Fitting a helical minibinder to a DUF2442 protein

A surface that mixes charged, polar and nonpolar groups poses a chemical problem, because a binder must make up for the water it displaces from each of them. The site considered here, on a DUF2442 domain-containing protein from Spirochaetales, had this character. Its strands, loops and helical segments presented acidic side chains and lysines along with an isoleucine, a tyrosine and glycines.

The target sequence was: MNFSKENAKAKSVWFDDYNMWISLIDGRQLSVPKSYFPSFENASQSDLQNYELSGNGIGIHWDSLDEDLYVPNLLMQDTSVSDEKKRA

The starting design, a minibinder of 64 residues, was: SLMEELESTLNQLLSETVSLIDKAQKAKSAGDTERYIKTTKRIARHFLLIKFVTRLMREEAEAQ

A model of the two together, with the target as the first chain:
Amino acid sequence: MNFSKENAKAKSVWFDDYNMWISLIDGRQLSVPKSYFPSFENASQSDLQNYELSGNGIGIHWDSLDEDLYVPNLLMQDTSVSDEKKRA
Amino acid sequence: SLMEELESTLNQLLSETVSLIDKAQKAKSAGDTERYIKTTKRIARHFLLIKFVTRLMREEAEAQ
Repeated sequence: MNFSKENAKAKSVWFDDYNMWISLIDGRQLSVPKSYFPSFENASQSDLQNYELSGNGIGIHWDSLDEDLYVPNLLMQDTSVSDEKKRA
Repeated sequence: SLMEELESTLNQLLSETVSLIDKAQKAKSAGDTERYIKTTKRIARHFLLIKFVTRLMREEAEAQ
């Protein structure tokens, strides 16, 4: 059963100095270093925040950066899922 | 139900794909080659997600 993949939909995206952060609709958070994506490394904050969600959030598109991310793919890459809030 | 959620996601992806095809045709007609190529790449990525979702729908139907 792949319920976690069906629930792998982005709700919002934000950037700090080092990472992209993706909030999922099921409460999980993903972090991905910006250095993985050269298009993000030199992008303005305005361009980084100007994204569109696709397929109810399974895809994220930045038109000005020509970048697309697919949340199921990020989870398949064994990206850290934030479970630390529950362990604290 | 899971099948209903998968159908909703599929319908949204199909609707988005139709819109992207229209945008690609307009870019081609305007001679905007860069926009045409970018939009065509986005269409291709949407088809991959559609394939993924329809595979999940087939698996759910077989589990019933």

Every structure and effect described here was computed by a predictive model rather than measured. Each step applied one or more substitutions to the best design so far.

The first step combined R45K and L48V in the binder's second helix, and the prediction was favorable. The starting design could not be placed reliably on the target, whereas this variant could. Binder Lys45 formed a salt bridge with target Asp68, lay against Asp68 and Tyr70, and made a backbone hydrogen bond to Tyr70. Binder Val48 only grazed that tyrosine. The contacts suggested a role for the lysine, but the two substitutions were not tested separately. Both were carried forward.

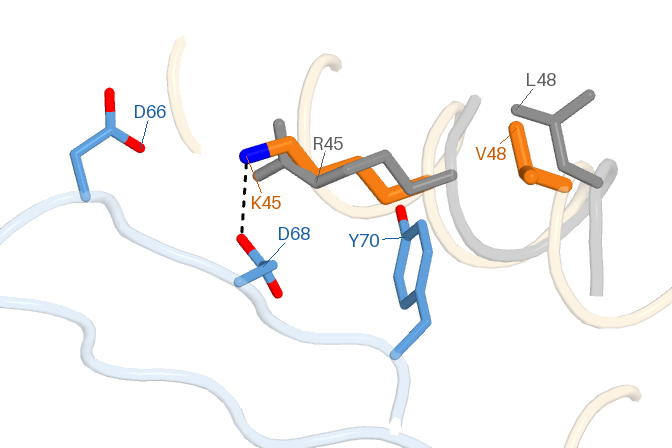
R45K and L48V are shown with target Asp66, Asp68 and Tyr70, with old side chains in gray, new ones in orange and target residues in blue. These views use one predicted model apiece and draw its polar contacts as dashes; the text counts only contacts that most of the models share.

Given K23Q, in the first helix, the next variant was expected to bind about as well as the best design so far. Neither lysine nor glutamine kept a steady contact with the target, which probably explained why removing the charge mattered so little. The binder retained Lys23.

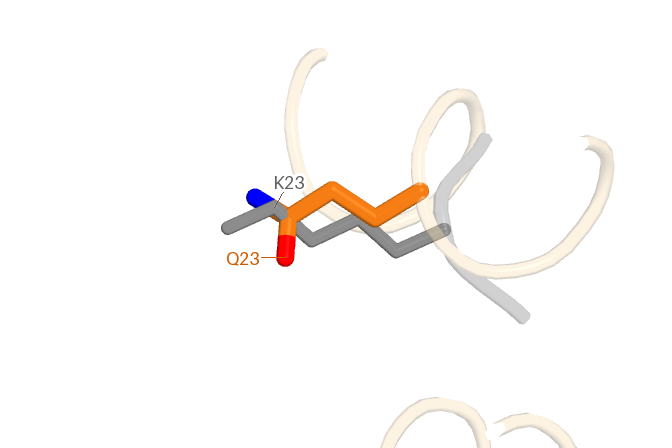
K23Q is shown with no target residue near enough to be drawn.

The F52Q substitution, in the second helix, greatly boosted predicted affinity. Binder Phe52 had rested on target Ile58 and Pro72, whereas Gln52 lay against Tyr70. Elsewhere, a hydrogen bond from binder Arg42 to target Ser54 disappeared. These contacts did not readily explain so large a gain, although a slimmer, more flexible side chain may have let the helix settle better beside the tyrosine. Gln52 was kept.

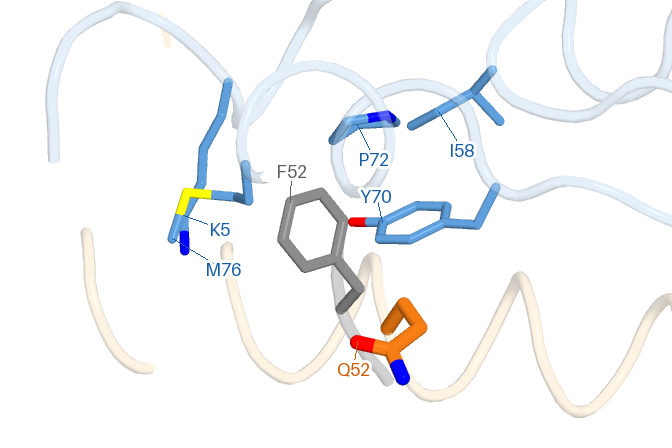
F52Q is shown among target Lys5, Ile58, Tyr70, Pro72 and Met76.

Together, E16D and K45R appeared to compromise modelled binding severely, leaving no dependable bound arrangement. In the first helix, binder Glu16 had touched target Ser54 and hydrogen-bonded to the backbone of Gly55, while binder Lys45 had paired with target Asp68. Both substitutions preserved charge but altered geometry: aspartate is one methylene shorter than glutamate, and arginine ends in a broad, flat group. Either change could have spoiled a polar contact, and neither was adopted.

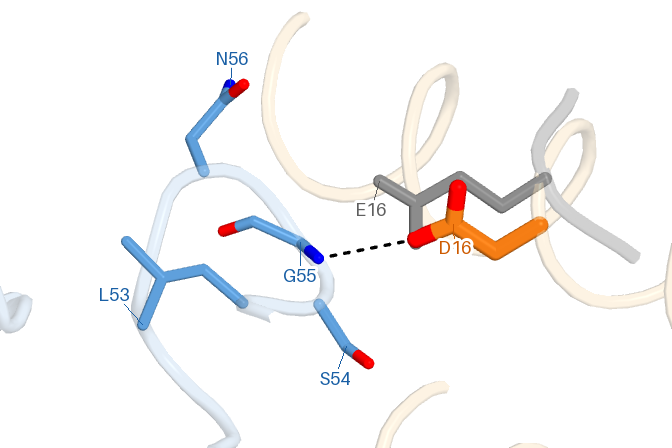
E16D is shown beside target Leu53, Ser54, Gly55 and Asn56.

For E5R, early in the first helix, the prediction was unfavorable. Binder Glu5 had only brushed target Lys9, whereas Arg5 lay against target Glu6 and formed a salt bridge with it. An exposed ion pair often yields little, since both partners are already well hydrated, and a positive charge near target Lys9 may have cost more than the bridge returned. The substitution was dropped.

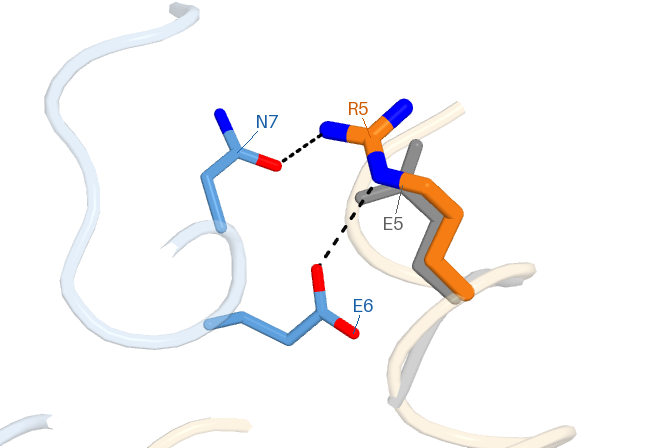
E5R is shown with target Glu6 and Asn7.

With E5M and R42K, the variant was expected to surpass the best design so far in binding the target. Binder Met5 packed against target Lys9, whose hydrocarbon stem offers a suitable surface for a flexible nonpolar side chain. In the second helix, binder Arg42 had paired with target Glu52 and leaned on His61, while Lys42 bridged Glu52 and Asp63.

The changes extended beyond those positions. Binder Leu13 gained contact with target Ile58, binder Gln52 gained a backbone hydrogen bond to target Tyr70, and binder Lys38 lost its packing and salt bridge with target Asp63. The benefit could not be assigned to either substitution alone, and both were carried forward.

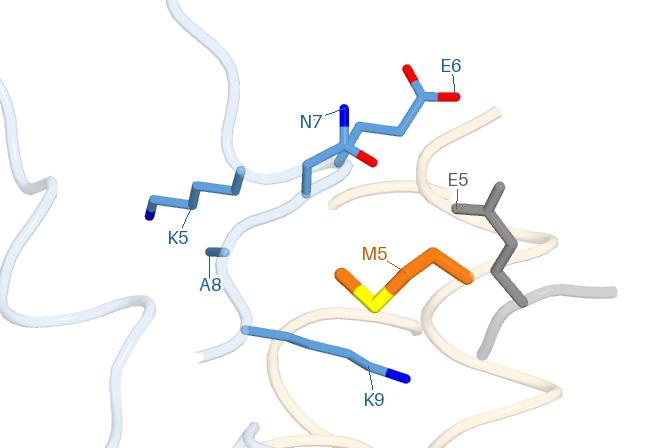
E5M is shown beside the target segment from Lys5 to Lys9.

The K45P substitution sharply reduced predicted affinity, and the binder no longer had a well-defined position. Binder Lys45 had by then formed salt bridges with target Asp66 and Asp68. Proline removed the charge and, lacking a backbone amide hydrogen, probably disturbed the second helix as well. Lysine was retained.

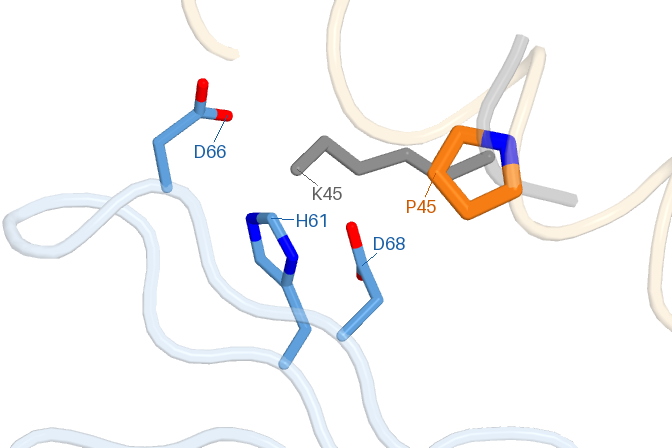
K45P is shown with target His61, Asp66 and Asp68.

In the calculation, M5Q with T9Y appeared to weaken binding greatly, and no reliable complex emerged. Binder Thr9, in the first helix, had hydrogen-bonded to target Lys9 while fitting against Lys9 and Ile58. A tyrosine ring may have been too large for that space, and glutamine at binder position 5 offered the target lysine a more polar neighbor than methionine had. The pair was discarded with their separate effects unresolved.

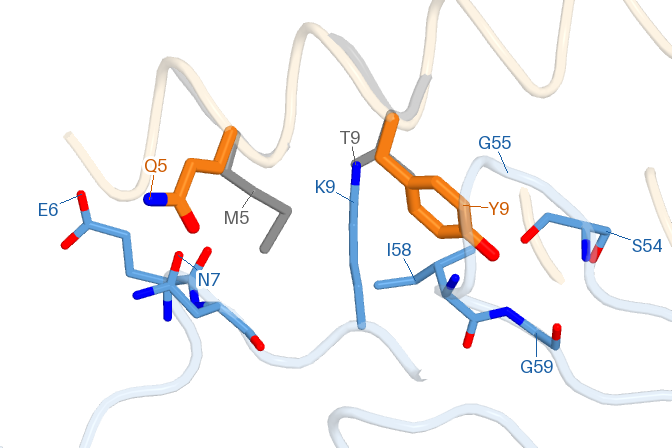
T9Y and M5Q are laid onto the earlier design's pose, near target Glu6, Lys9, Gly55 and Ile58.

The prediction for T9Q with V53Y was strongly unfavorable, and the variant could not be docked with confidence. Glutamine can form hydrogen bonds as threonine does, but its longer reach may not have suited target Lys9 and Ile58. Binder Val53, in the second helix, had made only glancing contact with target Ile58 and Tyr70, and a tyrosine there might have crowded them. Added bulk at either position was a plausible cause, and neither substitution was kept.

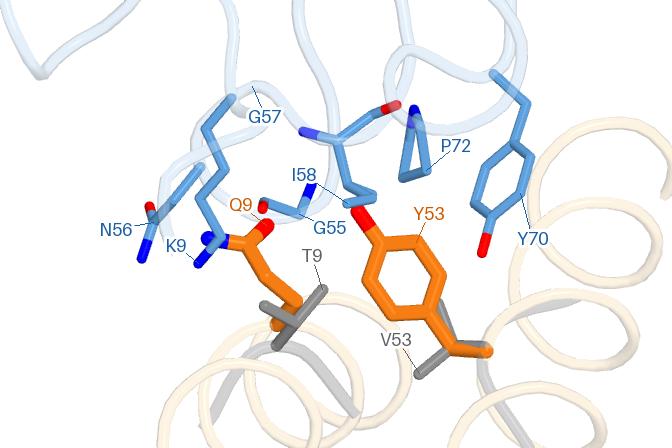
T9Q and V53Y are superimposed on the earlier design's pose, near target Lys9, Ile58, Tyr70 and Pro72.

Given Q12Y and K45R, the variant was expected to fall far short of the best design so far in binding. Its placement became uncertain. Binder Gln12, in the first helix, had lain along the target loop at Gly55 and Asn56, where a rigid aromatic ring may have fitted poorly. Arginine meanwhile replaced the lysine that paired with target Asp66 and Asp68, so the loss could not be charged to position 12 alone. Both substitutions were set aside.

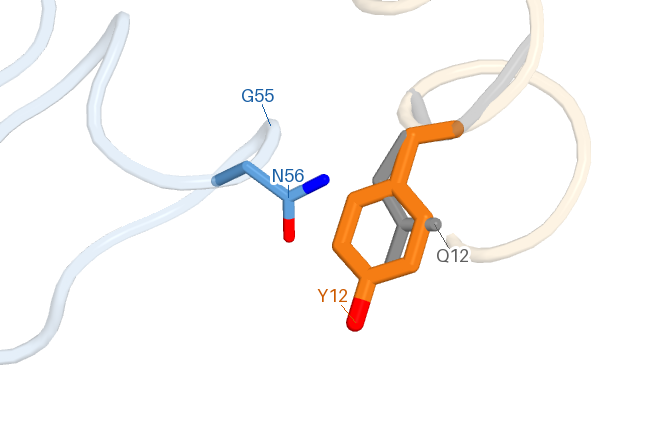
Q12Y is laid onto the earlier design's pose, beside target Gly55 and Asn56.

The K38M and K45M substitutions severely compromised computed affinity and left the complex poorly defined. Binder Lys38 had only skimmed target Asp63, whereas Lys45 had engaged Asp66 and Asp68. Methionine resembles lysine in length and flexibility but has no charge. The missing salt bridges at position 45 were therefore the likelier cause, although both changes removed positive charge near an acidic surface. Both lysines stayed.

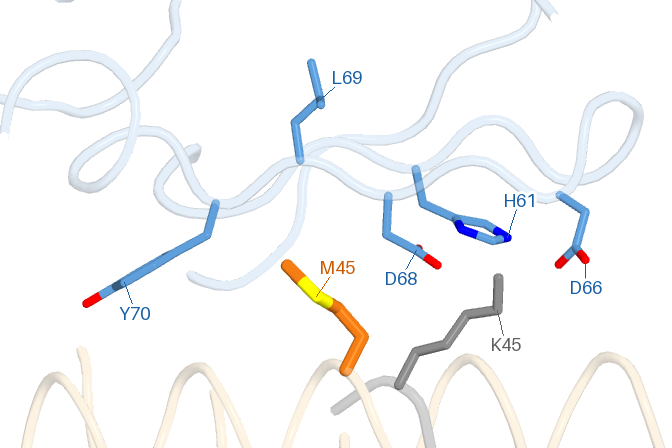
K45M is shown with target His61, Asp66, Asp68, Leu69 and Tyr70.

L2R with L13N appeared to impair predicted binding heavily, with no trustworthy arrangement of the two chains. Both leucines belonged to the binder's first helix, where Leu2 had rested on target Lys5 and Glu6, and Leu13 had covered target Ser54, Gly55 and Ile58. A charged arginine and a small polar asparagine probably made poor replacements for this nonpolar packing, though either might have accounted for the loss. The pair was not retained.

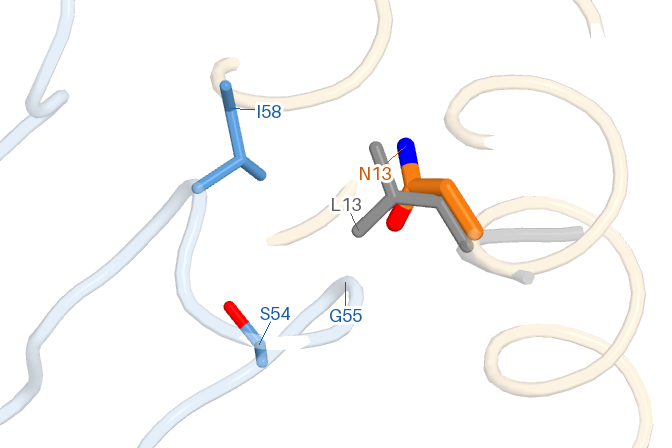
L13N is superimposed on the earlier design's pose, with target Ser54, Gly55 and Ile58.

For M5R with K45D, the computed effect was highly unfavorable, and no clear binding mode remained. Aspartate put a negative charge where binder Lys45 had faced target Asp66 and Asp68, presumably turning attraction into repulsion. Arginine replaced the methionine beside target Lys9 and had already fared poorly at that position. Both may have contributed, and neither was kept.

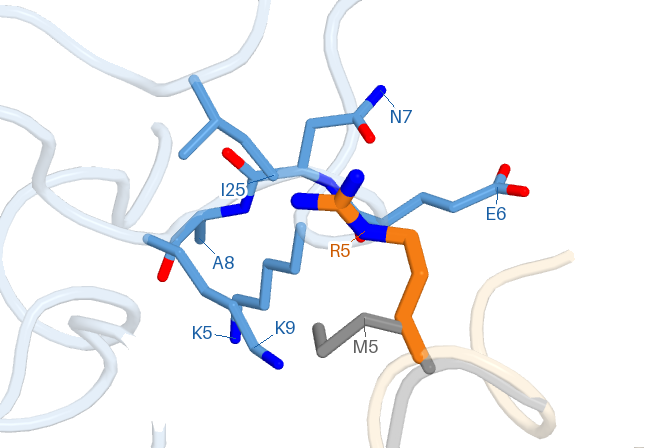
M5R is laid onto the earlier design's pose, near target Lys5 through Lys9 and Ile25.

With H46L and L56W, both in the second helix, the variant was expected to bind far less well than the best design so far. It could not be positioned reliably. Binder His46 had scarcely reached target Ser54, and Leu56 had lain against target Lys5. Tryptophan may have been too bulky, but these modest contacts did not explain the size of the loss. The variant was discarded.

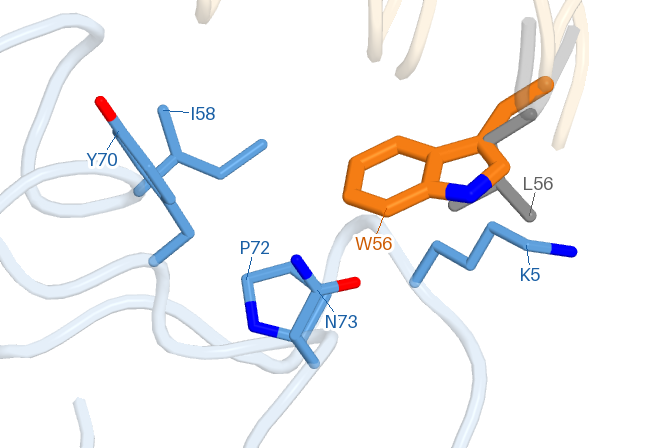
L56W is shown among target Lys5, Ile58, Tyr70, Pro72 and Asn73.

The L13T substitution, made alone, greatly lowered predicted affinity and left the binder without a settled position. Threonine is shorter and more polar than leucine, and its branch next to the backbone is less suited to a helix. It probably could not span target Ser54, Gly55 and Ile58 as leucine had. This step isolated the importance of binder Leu13, which was retained.

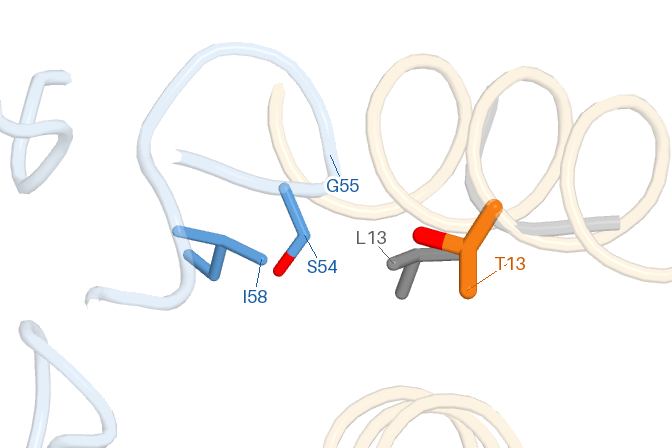
L13T is laid onto the earlier design's pose, beside target Ser54, Gly55 and Ile58.

In the model, S1Q with L13I appeared to compromise binding greatly, although a complex still formed. Binder Ser1 had made a backbone hydrogen bond to target Glu6, which Gln1 merely grazed. Binder Ile13 kept contact with target Gly55 but lost Ser54 and Ile58. Elsewhere, binder Thr9 gained contact with target Gly55, and binder Leu49 lost its packing against target Tyr70. Because isoleucine and leucine are isomers, the result suggested that shape mattered at position 13 as well as nonpolar character, although S1Q may have contributed. Neither substitution was adopted.

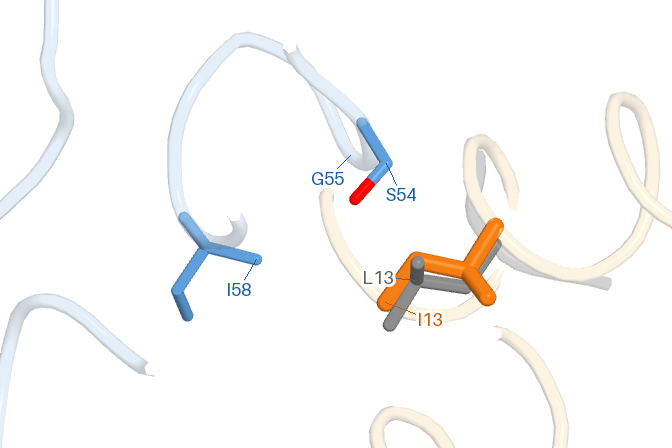
L13I is shown with target Ser54, Gly55 and Ile58.

The prediction for E16Y was very unfavorable, with no convincing placement on the target. The carboxylate of binder Glu16 had been well suited to accept a hydrogen bond from the backbone of target Gly55 while the side chain lay against Ser54. A large, neutral ring probably could not reproduce that geometry. The same need for a precisely placed acceptor would fit the earlier loss in the variant carrying aspartate. Glu16 stayed.

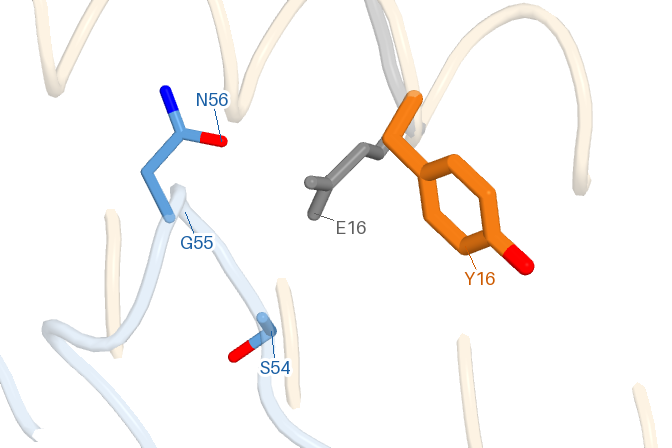
E16Y is superimposed on the earlier design's pose, with target Ser54, Gly55 and Asn56.

Given K45R alone, the variant was expected to fall short of the best design so far in binding the target. Binder Arg45 kept the salt bridge to target Asp68 and packed against His61 and Asp68, but it lost the bridge to Asp66. The compact ammonium group of lysine apparently suited these carboxylates better. The decline was smaller than when K45R had accompanied Q12Y, which implied that the tyrosine had done harm of its own. Lys45 was retained.

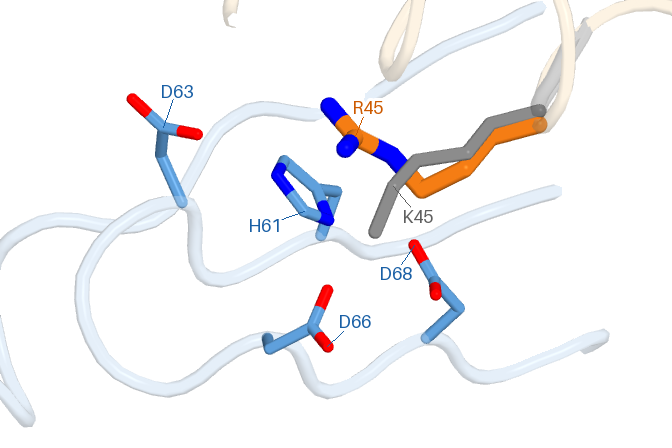
K45R is shown with target His61, Asp63, Asp66 and Asp68.

The best design overall came from the sixth step and carried E5M, R42K, R45K, L48V and F52Q. It had a confidently modelled interface and was predicted to bind far better than the starting design.

Its sequence was: SLMEMLESTLNQLLSETVSLIDKAQKAKSAGDTERYIKTTKKIAKHFVLIKQVTRLMREEAEAQ

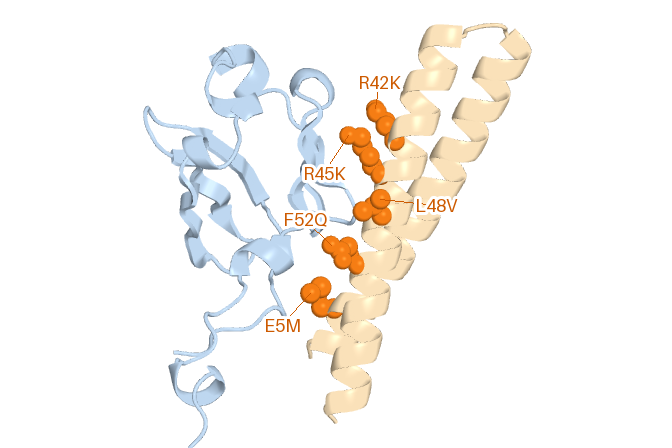
The whole final complex is shown with the target in pale blue, the binder in pale orange and the side chains that differ from the start as orange spheres.

Against the target's acidic patch, the predictions favored lysines on the binder's second helix, with Lys42 facing target Glu52 and Asp63, and Lys45 facing Asp66 and Asp68. The evidence was firmest at position 45, where even arginine was inferior. Further along, they strongly favored glutamine over phenylalanine at binder position 52, beside target Tyr70. Binder Leu49, which was never varied, covered target Gly59, His61 and Tyr70, and binder Leu56 met target Lys5.

On the first helix, the predictions favored Leu13 against target Ser54, Gly55 and Ile58, and Glu16 reaching the backbone of target Gly55. Support for the rest came from paired substitutions and was less certain: a small hydroxyl-bearing Thr9 and a nonpolar Met5 beside target Lys9, Gln12 along target Gly55 and Asn56, and Ser1 and Leu2 near target Glu6. The predictions disfavored arginine at binder position 5, loss or reversal of the charge at 45, and shorter or differently branched side chains at 13. Every variant that introduced a large aromatic ring into this interface was also expected to bind far more weakly.